# Side-chain swaps in a minibinder against AF_1993

The starting design is a 93-residue minibinder that rests its first helix and second strand against AF_1993, an uncharacterized protein from Archaeoglobus fulgidus.

Target: NYYYEANYDKELVAYDEGVFNDRVHFTSELLGPGTYRIIAGGTGIVEDIEIIDRSGNVVAKHEDTTNLLYGSSNSFVVRVNYAPPNPGEEYEATIEIYRYVEK

Starting design: SRVRIVIKITADSPEEAWRLLAEILRFALELARKLGINIKYHMKQEDGRFEIEIWVEAEDPEVAEEFAKRLEQLAREIADQMGVKVEITIEVE

Modelled complex:
Amino acid sequence: NYYYEANYDKELVAYDEGVFNDRVHFTSELLGPGTYRIIAGGTGIVEDIEIIDRSGNVVAKHEDTTNLLYGSSNSFVVRVNYAPPNPGEEYEATIEIYRYVEK
Amino acid sequence: SRVRIVIKITADSPEEAWRLLAEILRFALELARKLGINIKYHMKQEDGRFEIEIWVEAEDPEVAEEFAKRLEQLAREIADQMGVKVEITIEVE
């Protein structure tokens, strides 16, 4: 695993967390071109991870993963949509985004 | 126009698979810059195999096809040098 990652480090470029009882989303800053690891977590439901271009269009939607390896030659924004596990139930939501950078 | 390139990597170890992937991505990003086109990609693991999907959007379909052909050629050359098996599918949409 980490042997060929020895050519790349992971740099944390976004982190957020909160406690909620309704649907919420986390939206990153504009991320530059490159390869990223996007990890959505917590005790709620992660409905999807959306990729949004700099014009505001959703250009990709990932509905069945909470740990996504994604990259682009353009800048993009990550948006993660969360829902309570049951209506009105309090839950924790987290997001971590790492960028792979050459050593 | 849009081209979708799927590269499935079967290697003796995850280290070899990641090494091939890193070379492919480095080349893909440089080639995209040279051709003035945009790419996006994600990687997933299915049935014990690494898979990368690359989407190319270009105004000129010939440029998108050139990208795909050159990327395929490079991927096959590096995979052969490493002794790693690849399956490459190119779809024009």
């Amino acid at each position: 695993n980490y042997y060929y990652e020895a050519n790349y480090d992971k740099e944390l470029v976004a982190y957020d967390e909160g406690v909620f009882n309704d649907r919420v989303h986390f939206t990153s800053e504009l991320l530059g071109p490159g390869t990223y690891r996007i990890i959505a977590g917590g005790t709620g439901i992660v409905e999807d991870i959306e990729i949004i271009d700099r014009s505001g269009n959703v250009v990709a939607k990932h509905e069945d993963t909470t740990n996504l390896l994604y990259g682009s030659s353009n800048s993009f924004v990550v948006r993660v949509n969360y829902a309570p596990p049951n209506p009105g139930e309090e839950y924790e939501a987290t997001i971590e985004i790492y960028r792979y950078v050459e050593k | 126009s849009r081209v979708r390139i799927v590269i499935k990597i079967t290697a003796d170890s995850p280290e070899e698979a990641w090494r091939l992937l890193a070379e492919i991505l480095r080349f893909a990003l440089e080639l995209a810059r040279k051709l003035g086109i945009n790419i996006k990609y994600h990687m997933k693991q299915e049935d014990g195999r690494f898979e990368i999907e690359i989407w190319v959007e270009a105004e000129d379909p010939e440029v998108a096809e050139e990208f795909a052909k050159r990327l395929e050629q490079l991927a096959r050359e590096i995979a052969d040098q490493m002794g790693v098996k690849v399956e490459i599918t190119i779809e024009v949409e």

The binder's strand pairs with the target through backbone hydrogen bonds, joining its I39, Y41 and M43 to target S73, G71 and L69. The binder's helix lies against target Y3, Y4 and Y8, and its R26 forms a salt bridge with target E102. All structures and binding changes here are computed from predicted interfaces, not measured.

## Step 1: H42Q

Binder H42, on the pairing strand, rests against target H62. What does a flexible, neutral glutamine do there?

Result: The modelled interface is essentially unchanged, and H42 stays. Q42 hydrogen-bonds to target H62, but bonds to target S72 and V59 disappear elsewhere, perhaps cancelling the gain.

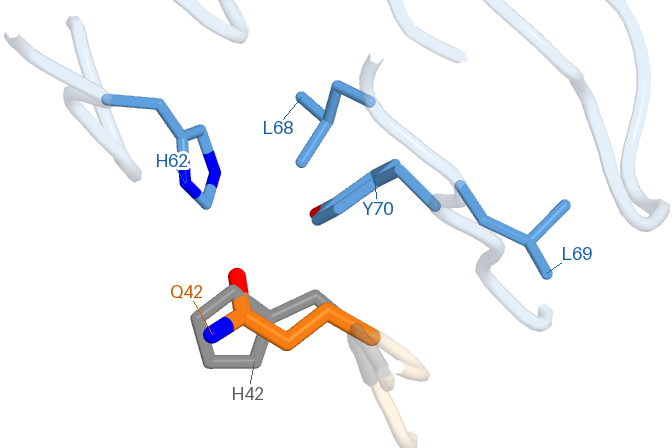
H42Q near target H62, L68 and Y70, with the old side chain gray, the new one orange and target residues blue. These views use one predicted model apiece and draw its polar contacts as dashes; some don't hold up in repeat predictions, and the text doesn't count them.

## Step 2: W18F

On the binder's helix, W18 touches target Y4 and L69. How does a smaller aromatic ring fare?

Result: The variant is predicted to bind far more weakly and is dropped. It has no reliable pose, so contacts cannot explain the loss.

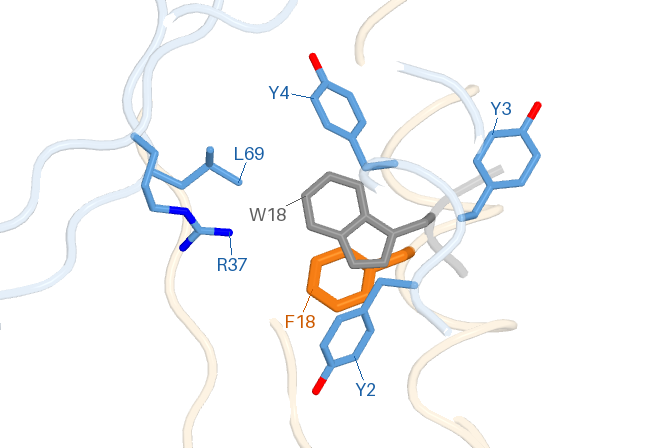
W18F near target Y3, Y4 and L69.

## Step 3: M43F

Binder M43 both pairs with and lies against target L69. What happens with phenylalanine in its place?

Result: The modelled interface deteriorates, so M43 remains. The binder's placement is uncertain; possibly a rigid ring fits poorly where methionine can bend.

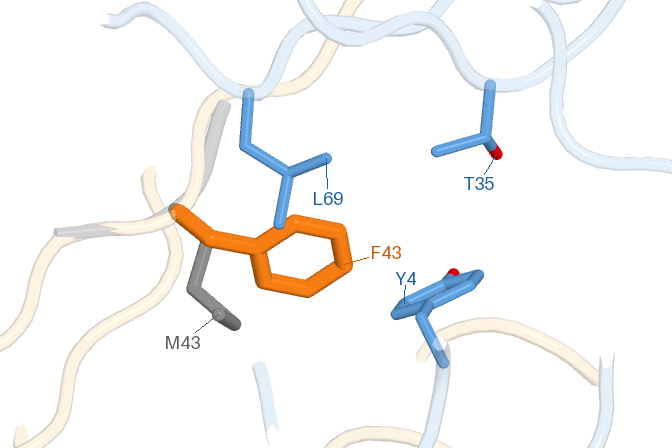
M43F near target Y4, T35 and L69.

## Step 4: H42R

Binder H42 still leans on target H62. What does a long, positively charged arginine change?

Result: This is expected to be a stronger binder and becomes the best design so far. R42 hydrogen-bonds to target H62, touches target L68 and forms a salt bridge with target D64. Glutamine makes the hydrogen bond too, so charge and reach probably supply the advantage.

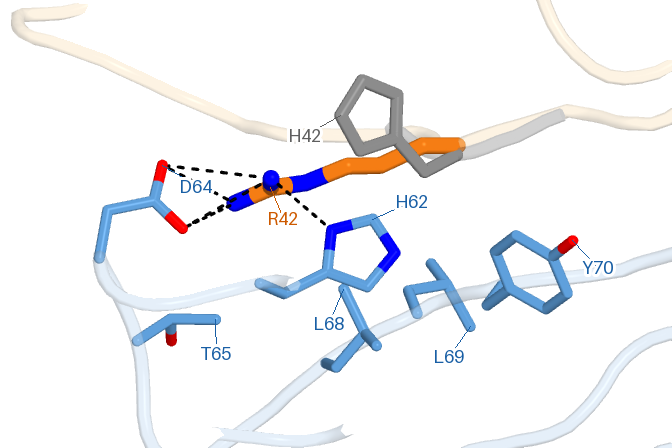
H42R near target H62, D64 and L68.

## Step 5: R42A and M43V

Binder R42 engages target H62, D64 and L68, while binder M43 meets target L69. What if they shrink to alanine and valine?

Result: Predicted binding holds about level, and neither swap is kept. A42 loses the salt bridge and only grazes the target, while V43 preserves the contacts with target L69. Valine's preference for strands, or new contacts from the binder's helix, may offset the loss.

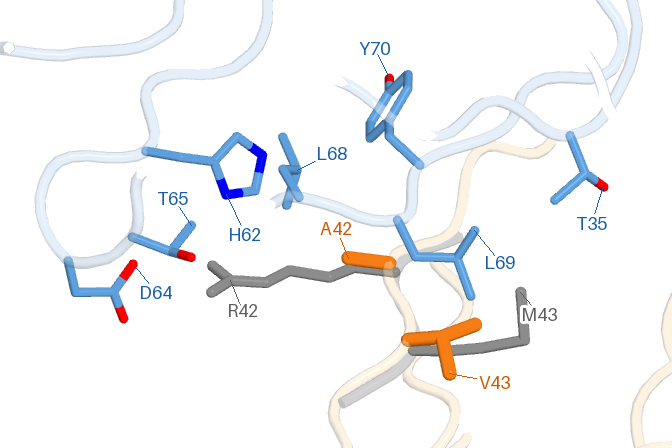
R42A and M43V near target H62, D64 and L69.

## Step 6: W18R and M43L

In the best design so far, binder W18 and M43 both touch target L69. How do arginine and leucine compare?

Result: A far weaker binder is expected, and both swaps are discarded. No dependable pose emerges. A charge in this largely nonpolar patch may be costly, but leucine could also contribute.

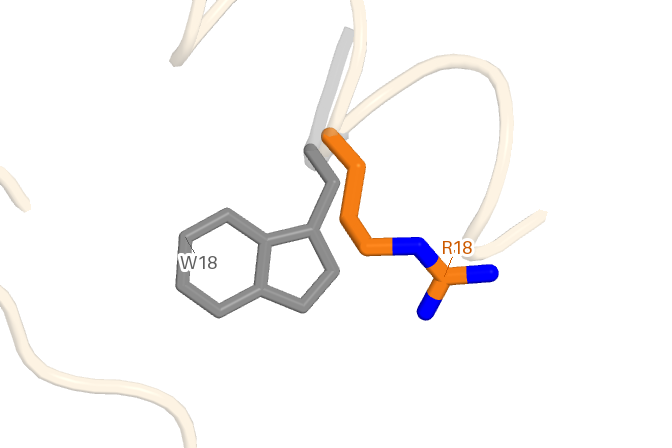
W18R, with the old binder laid onto the new pose and no target residue close enough to draw.

## Step 7: M43I and Q45I

Binder M43 sits against target L69, and further along the strand Q45 just brushes target N1. What does isoleucine at both positions do?

Result: The modelled interface improves, and both swaps carry forward. I43 retains the pairing and packing with target L69, and I45 settles against target N1, although binder W18 leaves target L69. Isoleucine is nonpolar and branches near the backbone, which likely suits this strand. Neither swap can be credited alone.

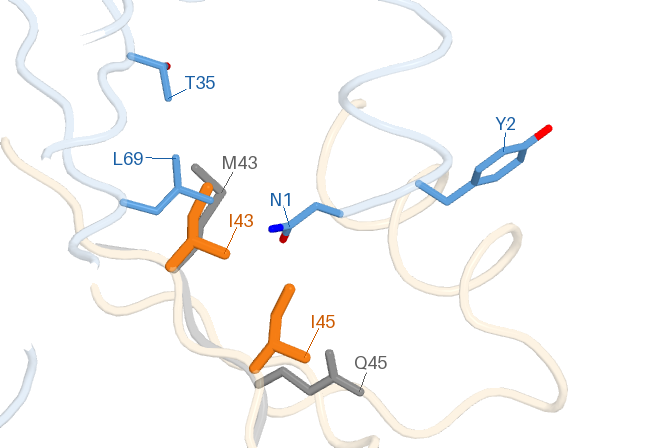
M43I and Q45I near target N1, T35 and L69.

## Step 8: W18Y and N38H

Binder W18 now contacts target N1, Y3 and Y4, while the strand's N38 hydrogen-bonds to target S73 and N74. What follows from tyrosine and histidine?

Result: Predicted binding is much weaker, so neither is adopted. Without a trustworthy pose, tyrosine's polar hydroxyl and histidine's bulk both remain possible causes.

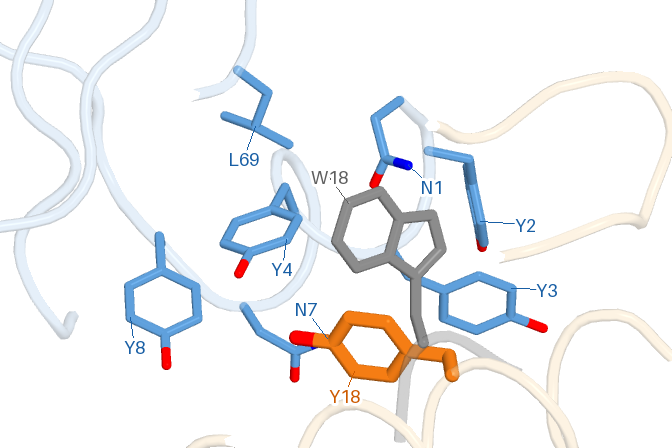
W18Y near target N1, Y3 and Y4.

## Step 9: I43F

Binder I43 pairs with and presses against target L69. How does phenylalanine fare in the revised strand?

Result: The modelled interface deteriorates sharply, and I43 stays. The complex cannot be placed with confidence. Together with step 3, this suggests that the site accepts aliphatic side chains more readily than a broad ring.

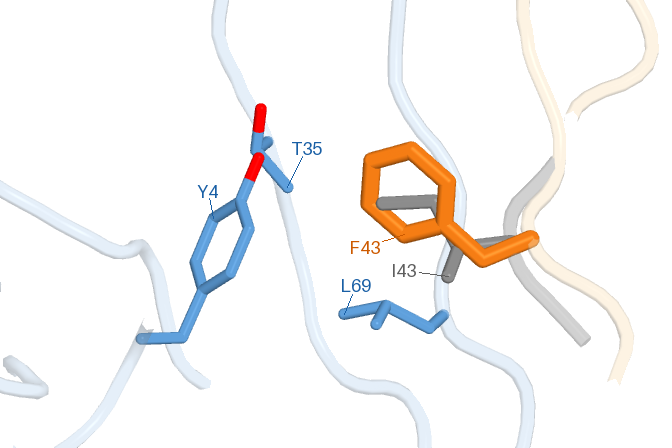
I43F near target Y4, T35 and L69.

## Step 10: W18F and K40R

Binder W18 touches target N1, Y3 and Y4, and the strand's K40 lies on target Y70. What do phenylalanine and arginine do together?

Result: The design is predicted to bind far more tightly, and both swaps are kept. F18 nestles against target Y3, Y4, N7 and Y8. R40 contacts target V59 and Y70, hydrogen-bonding to the latter. Binder I39 also regains its backbone bond to target S72, and binder F50 meets target Y3.

The same W18F swap fares badly in step 2. The difference may come from R40, the strand swaps adopted since, or both: a swap's effect depends on the design around it.

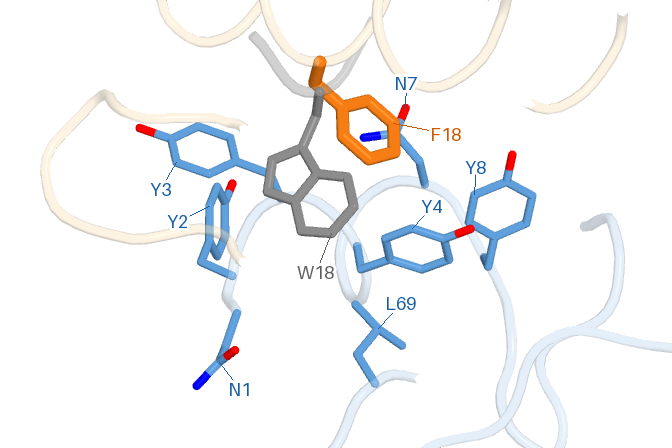
W18F near target Y3, Y4, N7 and Y8.

## Step 11: F18I

Binder F18 sits among target Y3, Y4, N7 and Y8. What happens with isoleucine, nonpolar but ringless?

Result: A slightly weaker binder is expected, so F18 remains. I18 misses target Y8 while keeping the other partners, and binder I39 loses its bond to target S72. Nonpolar packing seems to do most of the work, with the ring adding reach.

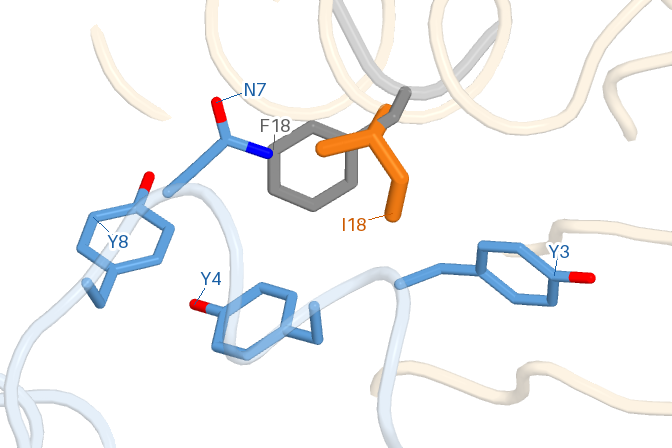
F18I near target Y3, Y4, N7 and Y8.

## Step 12: A22Y and R42I

On the binder's helix, A22 grazes target Y8; on its strand, R42 engages target H62, D64 and L68. What comes of tyrosine and isoleucine?

Result: The modelled interface deteriorates greatly, and the pair is dropped. Y22 touches target Y8 and hydrogen-bonds to target E102. I42 rests on target H62 and L68 without arginine's polar bonds. Since step 5 tolerates losing R42, the missing salt bridge may be only part of the cause. Bulky Y22 may disturb the helix, where F18 loses target Y3.

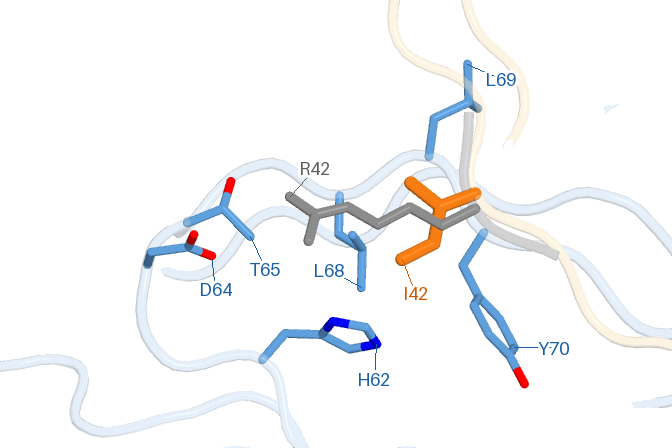
R42I near target H62, D64 and L68.

## Step 13: A22D and I37S

Binder A22 scarcely reaches target Y8, and binder I37, in a loop, skims target S73. What do aspartate and serine change?

Result: Tighter binding is predicted, and both swaps carry forward. D22 touches and hydrogen-bonds to target Y8, while binder R26 recovers its bonds to target Y8 and E102. S37 remains peripheral. Aspartate may orient R26 from one helical turn away, though its effect is not isolated from serine's.

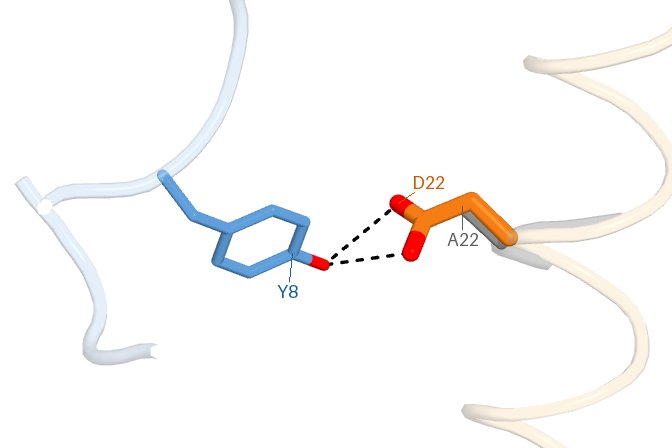
A22D near target Y8.

## Step 14: P14Y and L25W

On the binder's helix, P14 rests on target Y3, and L25 lightly touches target Y4 and T35. How do large aromatics fare there?

Result: The variant is expected to be a much weaker binder and is set aside. Y14 contacts target N1 and Y2, hydrogen-bonding to the former, and W25 meets target Y4 and T35. However, binder F18 loses target N7, and the strand loses hydrogen bonds to target S72 and S73. The added bulk may shift the binder out of its seat.

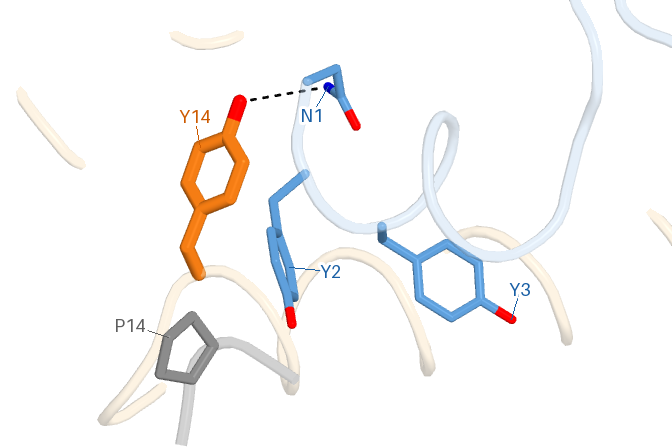
P14Y near target N1, Y2 and Y3.

## The final design

The best design overall comes from step 13 and carries W18F, A22D, I37S, K40R, H42R, M43I and Q45I. Its interface is modelled with confidence, and it is predicted to bind far more tightly than the start.

Final sequence: SRVRIVIKITADSPEEAFRLLDEILRFALELARKLGSNIRYRIKIEDGRFEIEIWVEAEDPEVAEEFAKRLEQLAREIADQMGVKVEITIEVE

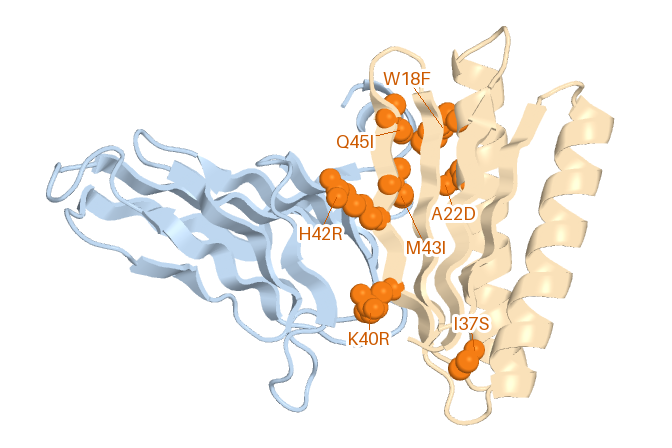
The final complex, with the target pale blue, the binder pale orange and side chains that differ from the start as orange spheres.

## What this target wants

The predictions favor a binder strand paired with target L69, G71 and S73, with binder Y41 against target T35. Arginine suits binder position 42, where it reaches target D64, and appears to suit position 40, beside target Y70. Branched, nonpolar side chains at binder positions 43 and 45 cover target L69, Y3 and Y4.

On the binder's helix, the predictions favor a nonpolar residue at 18 against the target's tyrosines, preferably phenylalanine when accompanied by the final strand. Binder D22 and R26 supply polar partners for target Y8, and R26 also pairs with target E102.

They disfavor phenylalanine at binder position 43. Variants with arginine or tyrosine at 18, or large aromatics at 14, 22 and 25, also fare poorly, though each involves paired swaps. Added bulk is best avoided where its new contacts come at the expense of existing ones.